A proline on a short helix sits at the heart of this site on the target, a DUF1971 domain-containing protein from Endozoicomonas. Around it lie a loop, a hydrophobic patch and a lysine. The binder is a nanobody, numbered sequentially along its chain rather than by an antibody scheme.

Target sequence: MNSLPDHVMAYKKTPVFTQGSMPPGLLKTHKTKQGVWGVLSVLEGSVVFCPEQEDAKKIKLSAGDQWVIQPDQEHHLELDGLVSCYVEFYK

Starting nanobody: QVQLQESGGGLVQAGGSLRLSCAASGNTRSIDATGWYRQAPGKEREFVAGISRRGSFYADSVKGRFTISRDNAKNTVYLQMNSLKPEDTAVYYCAADLEGEPPAYWGQGTQVTVSS

The two are predicted to dock like this:
């Protein structure tokens, strides 16, 4: 189950990003700060979530989808056209 | 807390080269990644190239022609643009994000015009 633990609380939300404003750090292998969960929410279009772990599958996220980003999970986003999305951080 | 200033744009004939510079000031130690984006008239801004501690990465349209690099002593990121084509004509922007702090900070842009 890809869900947040019951004990974490939201503390920061990014602005909405598009394919033309996506921060460069999200497009190359990175992870959240220690102990920080993220929830990626896609408002329009699509983006691909790419975990870096061996055997992990890329996940295409479309409008209305959300994805929980775990602490210490190295990943990056791949642009595949138009997108509007944002991330909310929990700890 | 970070200011970015692009320079090095201008007019160049097709097949030519330019090097763009993105100079950072302010809280530069917190910069995690820096990227170049471009916007042609009437088009949406698009990603061109980026650099972080994990390496450099490029849009498919510029691979093999453009090279991004960093000079940490000068807090400056460069975009070397070779084999320029008229379709590379655009305003080029640099952007940098701080560790643990998306969104990115943006420069004002520098015009690149490639004539045939």
């Amino acid at each position: 189950m890809n869900s947040l633990p019951d004990h974490v609380m939201a503390y920061k939300k990014t602005p909405v990003f598009t394919q033309g404003s996506m921060p460069p750090g999200l497009l190359k292998t990175h992870k959240t700060k220690q102990g920080v969960w993220g929830v990626l929410s896609v408002l329009e279009g699509s983006v691909v979530f790419c975990p870096e772990q061996e055997d992990a599958k890329k996940i295409k996220l479309s409008a209305g989808d959300q994805w929980v980003i775990q602490p210490d999970q190295e990943h990056h986003l791949e642009l595949d056209g138009l997108v509007s999305c944002y991330v909310e951080f929990y700890k | 807390q970070v200011q970015l200033q692009e320079s090095g744009g201008g007019l160049v004939q097709a097949g030519g080269s330019l090097r763009l510079s993105c100079a950072a000031s302010g809280n530069t130690r917190s910069i995690d990644a820096t990227g170049w984006y471009r916007q042609a008239p009437g088009k949406e801004r698009e990603f061109v190239a980026g650099i972080s501690r994990r390496g450099s990465f490029y849009a498919d349209s510029v691979k093999g022609r453009f090279t991004i690099s960093r000079d940490n002593a000068k807090n400056t990121v460069y975009l070397q643009m070779n084999s320029l084509k008229p379709e590379d004509t655009a305003v080029y922007y640099c952007a940098a994000d701080l560790e643990g702090e998306p969104p990115a900070y943006w420069g004002q842009g520098t015009q690149v015009t490639v004539s045939s």

The structures and the effects on binding all come from computation, and none is measured.

That proline is the target's P24, met by the binder's A33 in CDR1 and D97 in CDR3. Framework residues Y37 and R45 hydrogen-bond to the target backbone at M22 and G20, while F47 and F57 rest against target L27. Each trial makes replacements in the best design so far, called the reference, and is compared with it.

Trial 1 makes three CDR3 replacements: D97N, P102F and P103E. D97 lies against target P23 and P24 and hydrogen-bonds to the G25 backbone, P102 meets target T14, F17, P23 and F89, and P103 meets target P15 and F17. The variant's predicted grip is tighter than before, and it becomes the reference. N97 keeps the hydrogen bond, E103 keeps target P15, and F102 trades target P23 for L26, bringing an aromatic ring into the hydrophobic patch. Elsewhere, the binder's D32 and S52 engage target K28. The gain cannot be assigned to any one replacement.

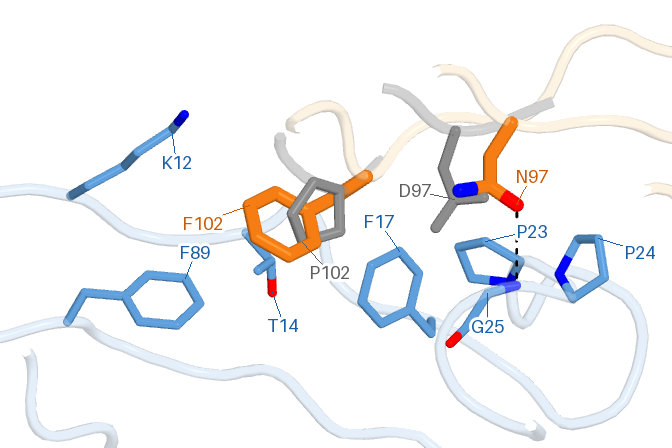
P102F and D97N near target F17, P23, G25 and F89, with old side chains gray, new ones orange and target residues blue. Here and below, any dashes link polar atoms that lie close in one sampled model; only those that persist from model to model count as bonds in the text.

Trial 2 combines D32R in CDR1 with S52D and F57T in CDR2. All three old residues touch target K28, D32 through a salt bridge, and F57 also covers target L27. The computed effect is unfavorable for binding. R32 hydrogen-bonds to the target backbone at G25 and T29, and D52 takes over the salt bridge, but T57 loses L27. New polar contacts may not repay the lost aromatic cover, though the three effects are entangled.

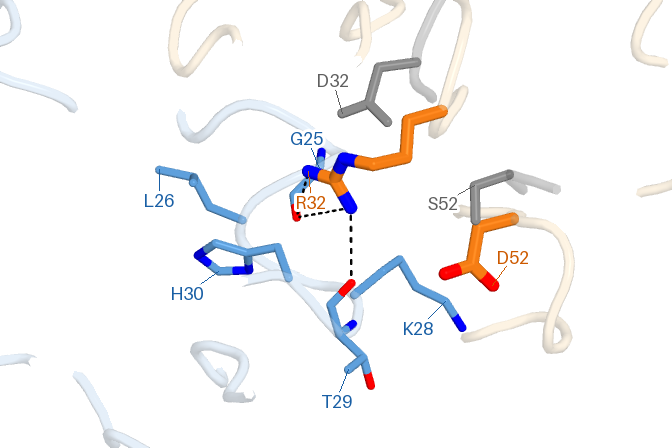
D32R and S52D beside target G25, K28 and T29.

Trial 3 tests G35V, at a CDR1 glycine that grazes target P24. The predicted consequence for complex formation is a large loss. The model finds no reliable placement for the binder. Probably the proline approaches too closely to leave room for a branched side chain.

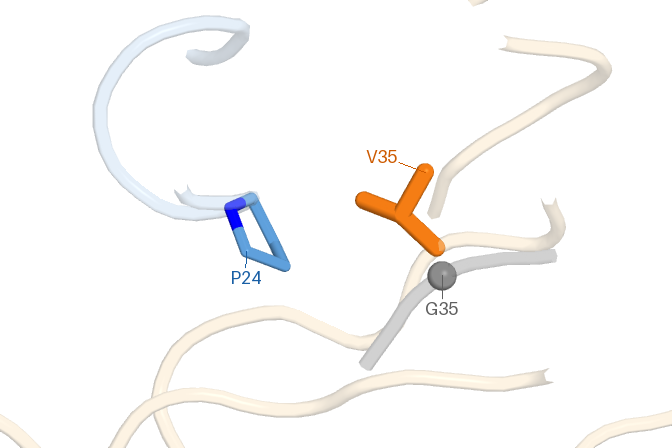
G35V next to target P24.

Trial 4 brings together T34P, S52D and F102Y. T34 skims target P24, S52 leans on target K28, and F102 occupies the hydrophobic patch. Modelled binding comes out far weaker than for the reference. The binding geometry is too uncertain to read contacts from. Proline removes a backbone NH and could disturb the strand at the end of CDR1, but the other replacements may contribute.

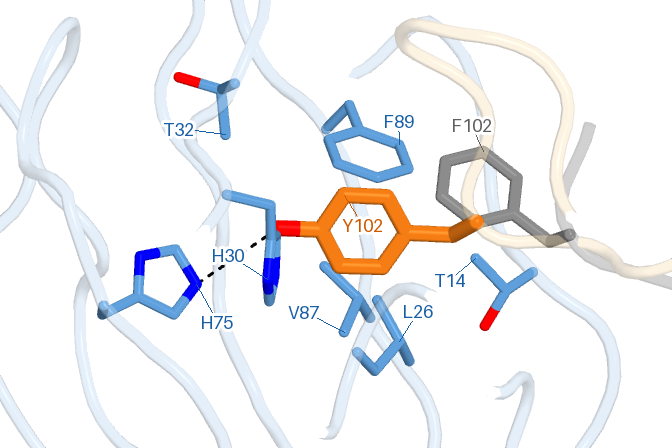
F102Y among target T14, L26, V87 and F89.

Trial 5 tries F57L, G100V and F102M. F57 covers target L27 and K28, G100 in CDR3 brushes target K12, and F102 contacts target T14, F17, L26 and F89. The predicted verdict is neutral, so the reference stays. L57 keeps both partners, V100 reaches target H30, and M102 makes only glancing contacts. The binder's E101 moves against target F89, and its E99 pairs with target K33, while D32 and S52 release K28. Gains and losses may cancel.

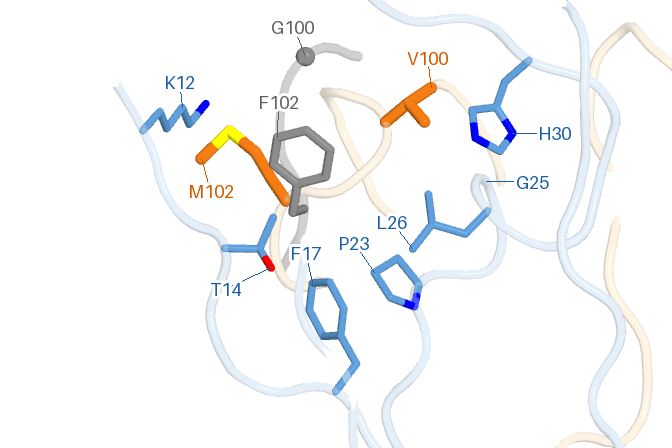
F102M and G100V with target K12, F17, L26 and H30.

Trial 6 makes A104N, at a CDR3 position that now has no stable contact. Predicted binding improves, and the variant becomes the reference. N104 hydrogen-bonds to the backbone of target S21 and rests against P23, while the binder's W106 leaves S21. As the only replacement, it earns the credit, probably because a small amide can satisfy an exposed backbone group without crowding the loop.

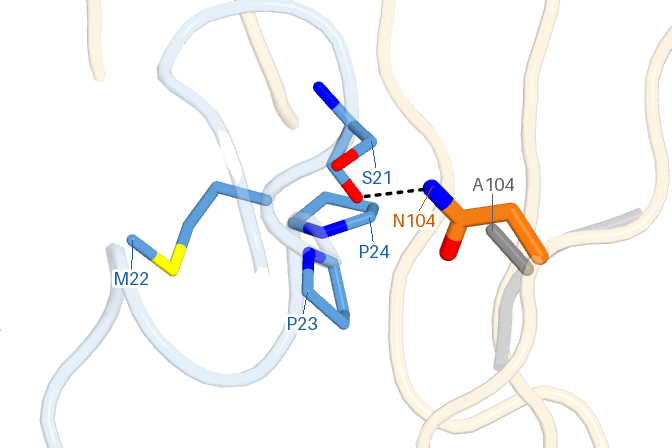
A104N alongside target S21, M22 and P23.

Trial 7 tests E99I, at a CDR3 glutamate with no lasting target partner in the reference. The modelled grip is no tighter or looser than before, and the replacement is not kept. I99 also stays clear of the target, which likely explains the indifference. The binder's D32 and S52 release target K28 as R54 moves against it, so these contacts appear somewhat fluid.

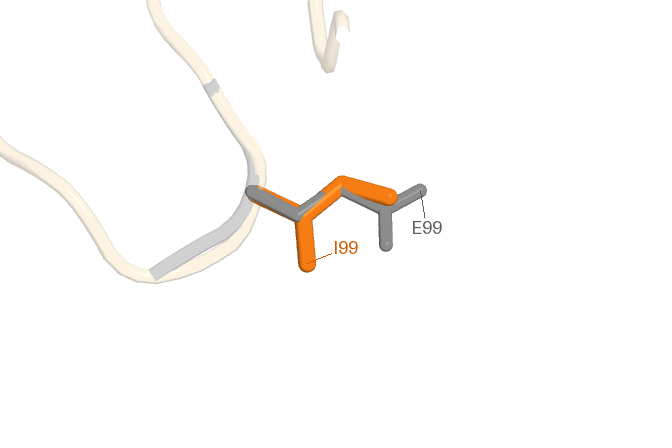
E99I, with no target residue close enough to be drawn.

Trial 8 restores the original proline with F102P. The phenylalanine currently touches target K12, T14, F17, L26 and F89. The computed effect is neutral for binding, and F102 stays. P102 still reaches target F17, L26 and F89, although the binder's D32 and S52 again let go of K28. A compact nonpolar ring seems sufficient here, which cautions against crediting F102 for the gain in trial 1.

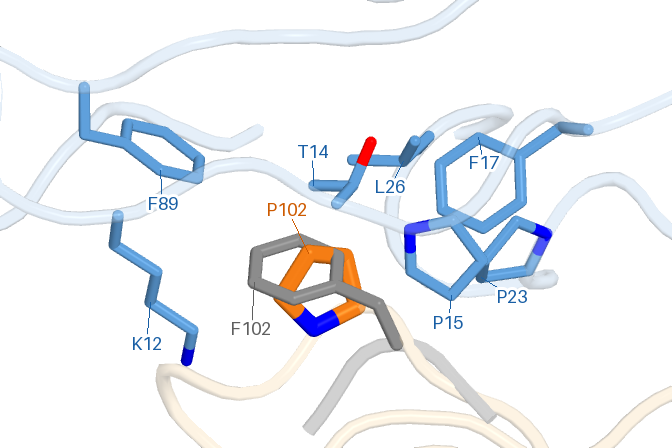
F102P facing target F17, L26 and F89.

Trial 9 introduces A95P at the base of CDR3, where alanine lightly touches target P24. The predicted consequence for the complex is a large loss. P95 presses on P24, and the binder's T34 gains contacts with target P24 and K28, but A33 loses P24 and R54 loses its salt bridge to target E74. Proline probably distorts the strand and shifts the whole fit, so new contacts need not mean a better interface.

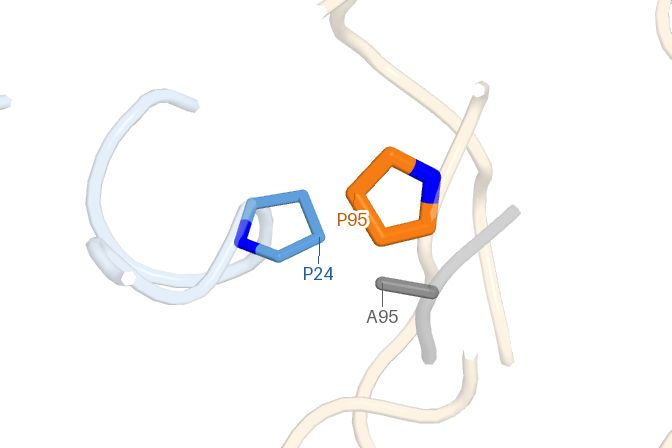
A95P next to target P24.

Trial 10 combines T28V, S52D and N97D. The binder's T28, in CDR1, is away from the target, S52 leans on target K28, and N97 meets target P23 and the G25 backbone. Binding is predicted to be weaker than for the reference. V28 remains out of contact, D52 only grazes K28, and D97 keeps the hydrogen bond while adding target P24. Placing charges in a partly buried interface without firm ionic partners may be the cost, but neither aspartate is isolated.

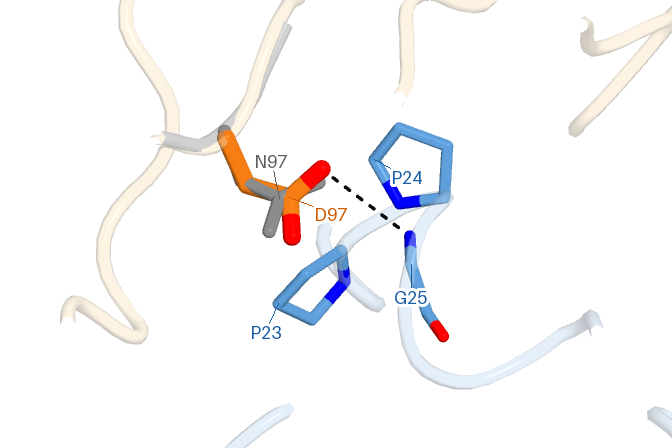
N97D beside target P23, P24 and G25.

Trial 11 makes G35M, F57L and F102Y. G35 grazes target P24, F57 lies over target P24, L27 and K28, and F102 sits in the hydrophobic patch. The computed verdict is strongly unfavorable. No dependable complex emerges. Given the result with G35V, crowding at position 35 is the leading suspect, although Y102 has not been tested alone.

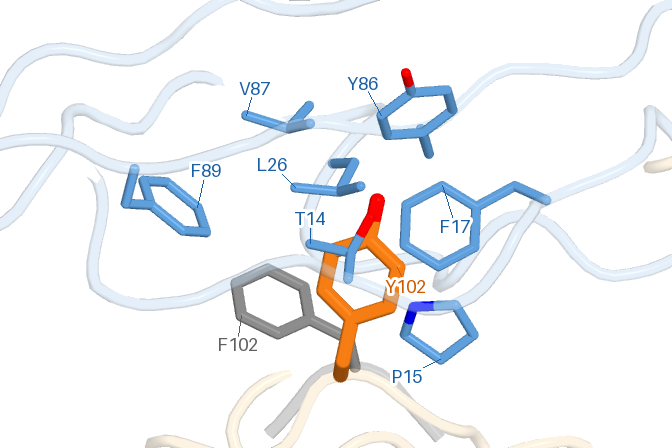
F102Y laid onto the reference's pose, near target T14, F17, L26 and F89.

Trial 12 pairs R53P and G55S in CDR2 with E99I. None of the old residues holds a steady target contact. Modelled binding improves, and all three replacements pass into the new reference. S55 just reaches target K28, P53 and I99 touch nothing consistently, and the binder's R54 loses its salt bridge to target E74. The contacts do not explain the gain. Since E99I alone was neutral, a stiffer CDR2 turn is one possibility.

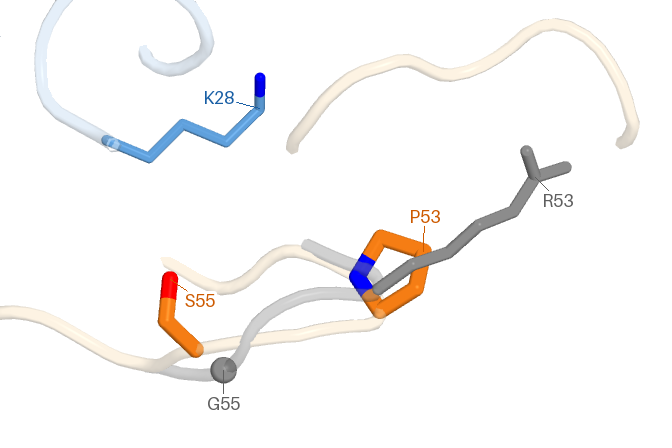
G55S and R53P near target K28.

Trial 13 tests N97Y, replacing the asparagine that rests on target P23 and bonds to the G25 backbone. The variant's expected grip is looser than before. Y97 spreads over target P23, P24 and G25, but the hydrogen bond is gone. A larger contact surface apparently cannot substitute for a well-placed polar group at the start of this helix.

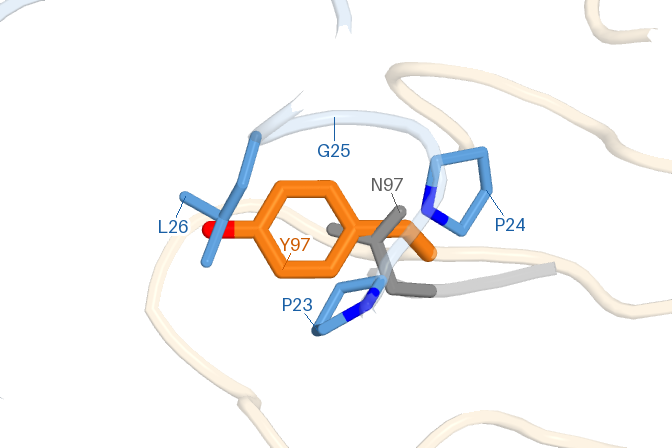
N97Y against target P23, P24 and G25.

Trial 14 combines A33G, S55L and A96G. A33 sits against target P24, A96 in CDR3 skims the same proline, and S55 brushes target K28. The predicted effect is very unfavorable for binding. G33 retains only faint contact, G96 has none that lasts, and L55 still only brushes K28. Removing two methyl groups probably loosens the cradle around P24 and makes the backbone more flexible, though L55 may share the cost.

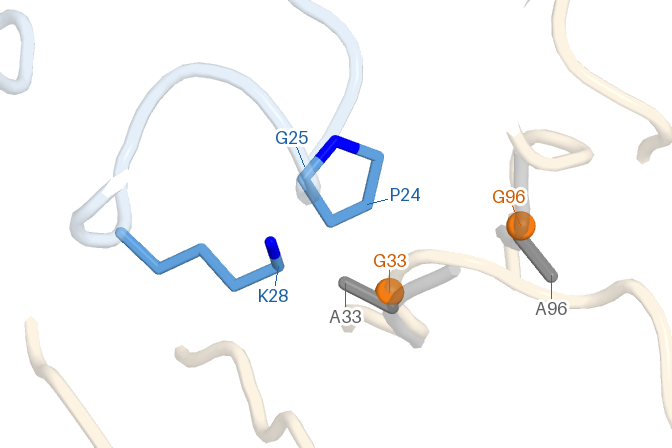
A33G and A96G around target P24 and G25.

Trial 15 makes S52T, adding a methyl group to the serine beside target K28. The computed consequence for complex formation is a large loss. T52 no longer holds K28, and the binder's F47 loses target L79. Earlier variants gave up this lysine contact without penalty, so the likelier cause is that a branched side chain disturbs CDR2 or the angle of approach.

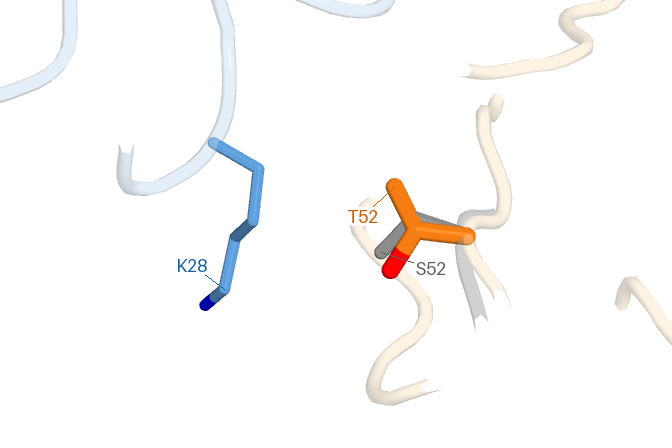
S52T beside target K28.

Trial 16 tries T34I, A96E and N97Y. T34 and A96 both skim target P24, while N97 bonds to the target's G25 backbone. Predicted binding comes out far weaker than for the reference. The model cannot settle on a bound arrangement. Y97 was already costly alone, and extra bulk and charge near the proline plausibly add to the damage.

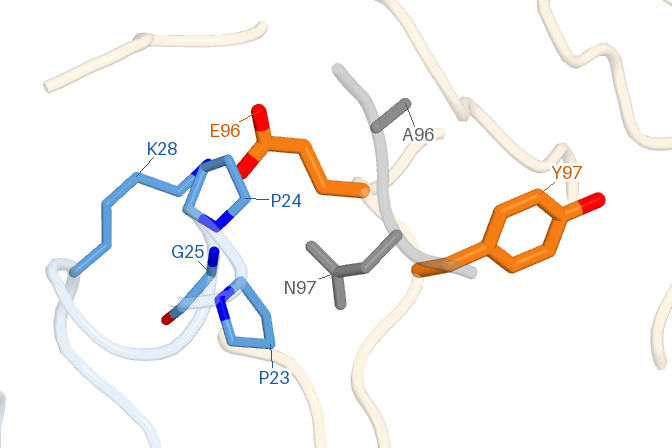
N97Y and A96E near target P23, P24, G25 and K28.

Trial 17 tests D32Q, at the aspartate that forms a salt bridge with target K28. The modelled verdict is strongly unfavorable. Q32 lies against target G25 instead, with no charge to offer the lysine. The bridge also vanished in neutral variants that kept D32, so its loss is probably only part of the explanation. The short side chain may also help shape CDR1.

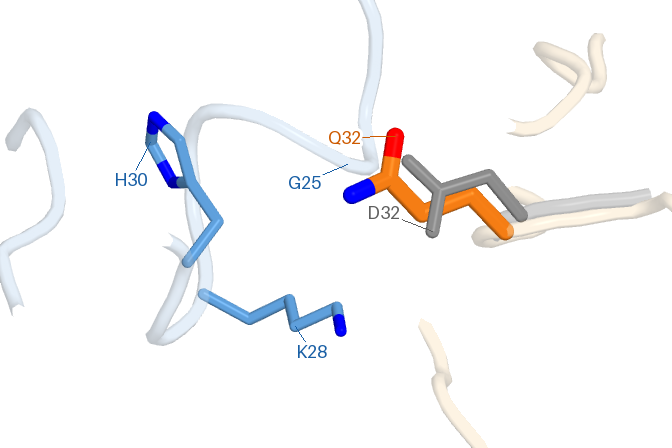
D32Q with target G25, K28 and H30.

Trial 18 makes E103I, where the CDR3 glutamate rests against target P15. Predicted binding remains comparable, and E103 stays. I103 makes only light contact with P15, suggesting that this peripheral position depends little on charge.

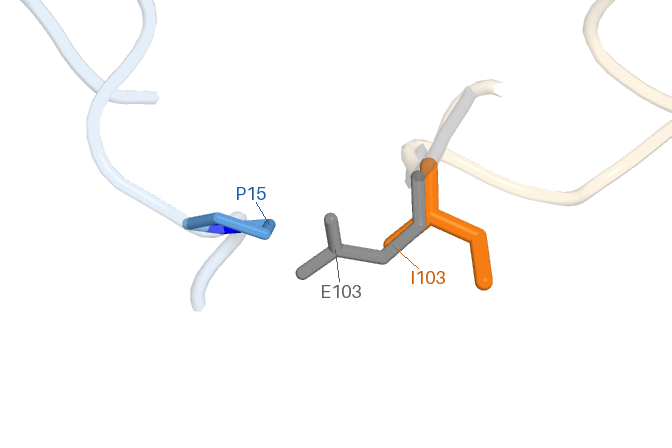
E103I next to target P15.

The best design overall is the one from trial 12, carrying R53P, G55S, D97N, E99I, P102F, P103E and A104N. It is predicted to bind far better than the starting nanobody, with a confidently modelled interface.

Final nanobody: QVQLQESGGGLVQAGGSLRLSCAASGNTRSIDATGWYRQAPGKEREFVAGISPRSSFYADSVKGRFTISRDNAKNTVYLQMNSLKPEDTAVYYCAANLIGEFENYWGQGTQVTVSS

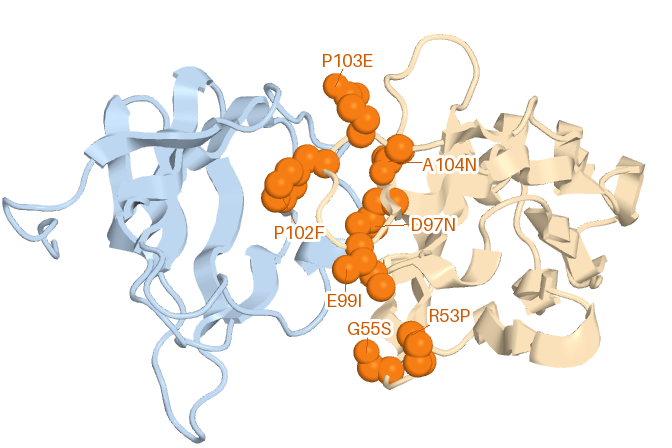
The whole final complex, with the target pale blue, the binder pale orange and side chains that differ from the start as orange spheres.

The predictions favor a binder that cradles target P24 with small residues: A33, G35, A95 and A96, with T34 alongside. They favor asparagines at binder positions 97 and 104 to hydrogen-bond with the target backbone at G25 and S21, complementing the bonds from framework Y37 and R45. Target K28 is best met by D32 and an unbranched S52, and target L27 by hydrophobic side chains at 47 and 57. The patch formed by target F17, L26 and F89 accepts either phenylalanine or proline at 102, while 99 and 103 tolerate both glutamate and isoleucine. P53 and S55 are favored as a pair in the company of I99, for reasons that remain uncertain. The predictions argue against added bulk at 35, proline at 95, a large ring at 97, longer side chains at 32, and threonine or, less certainly, aspartate at 52.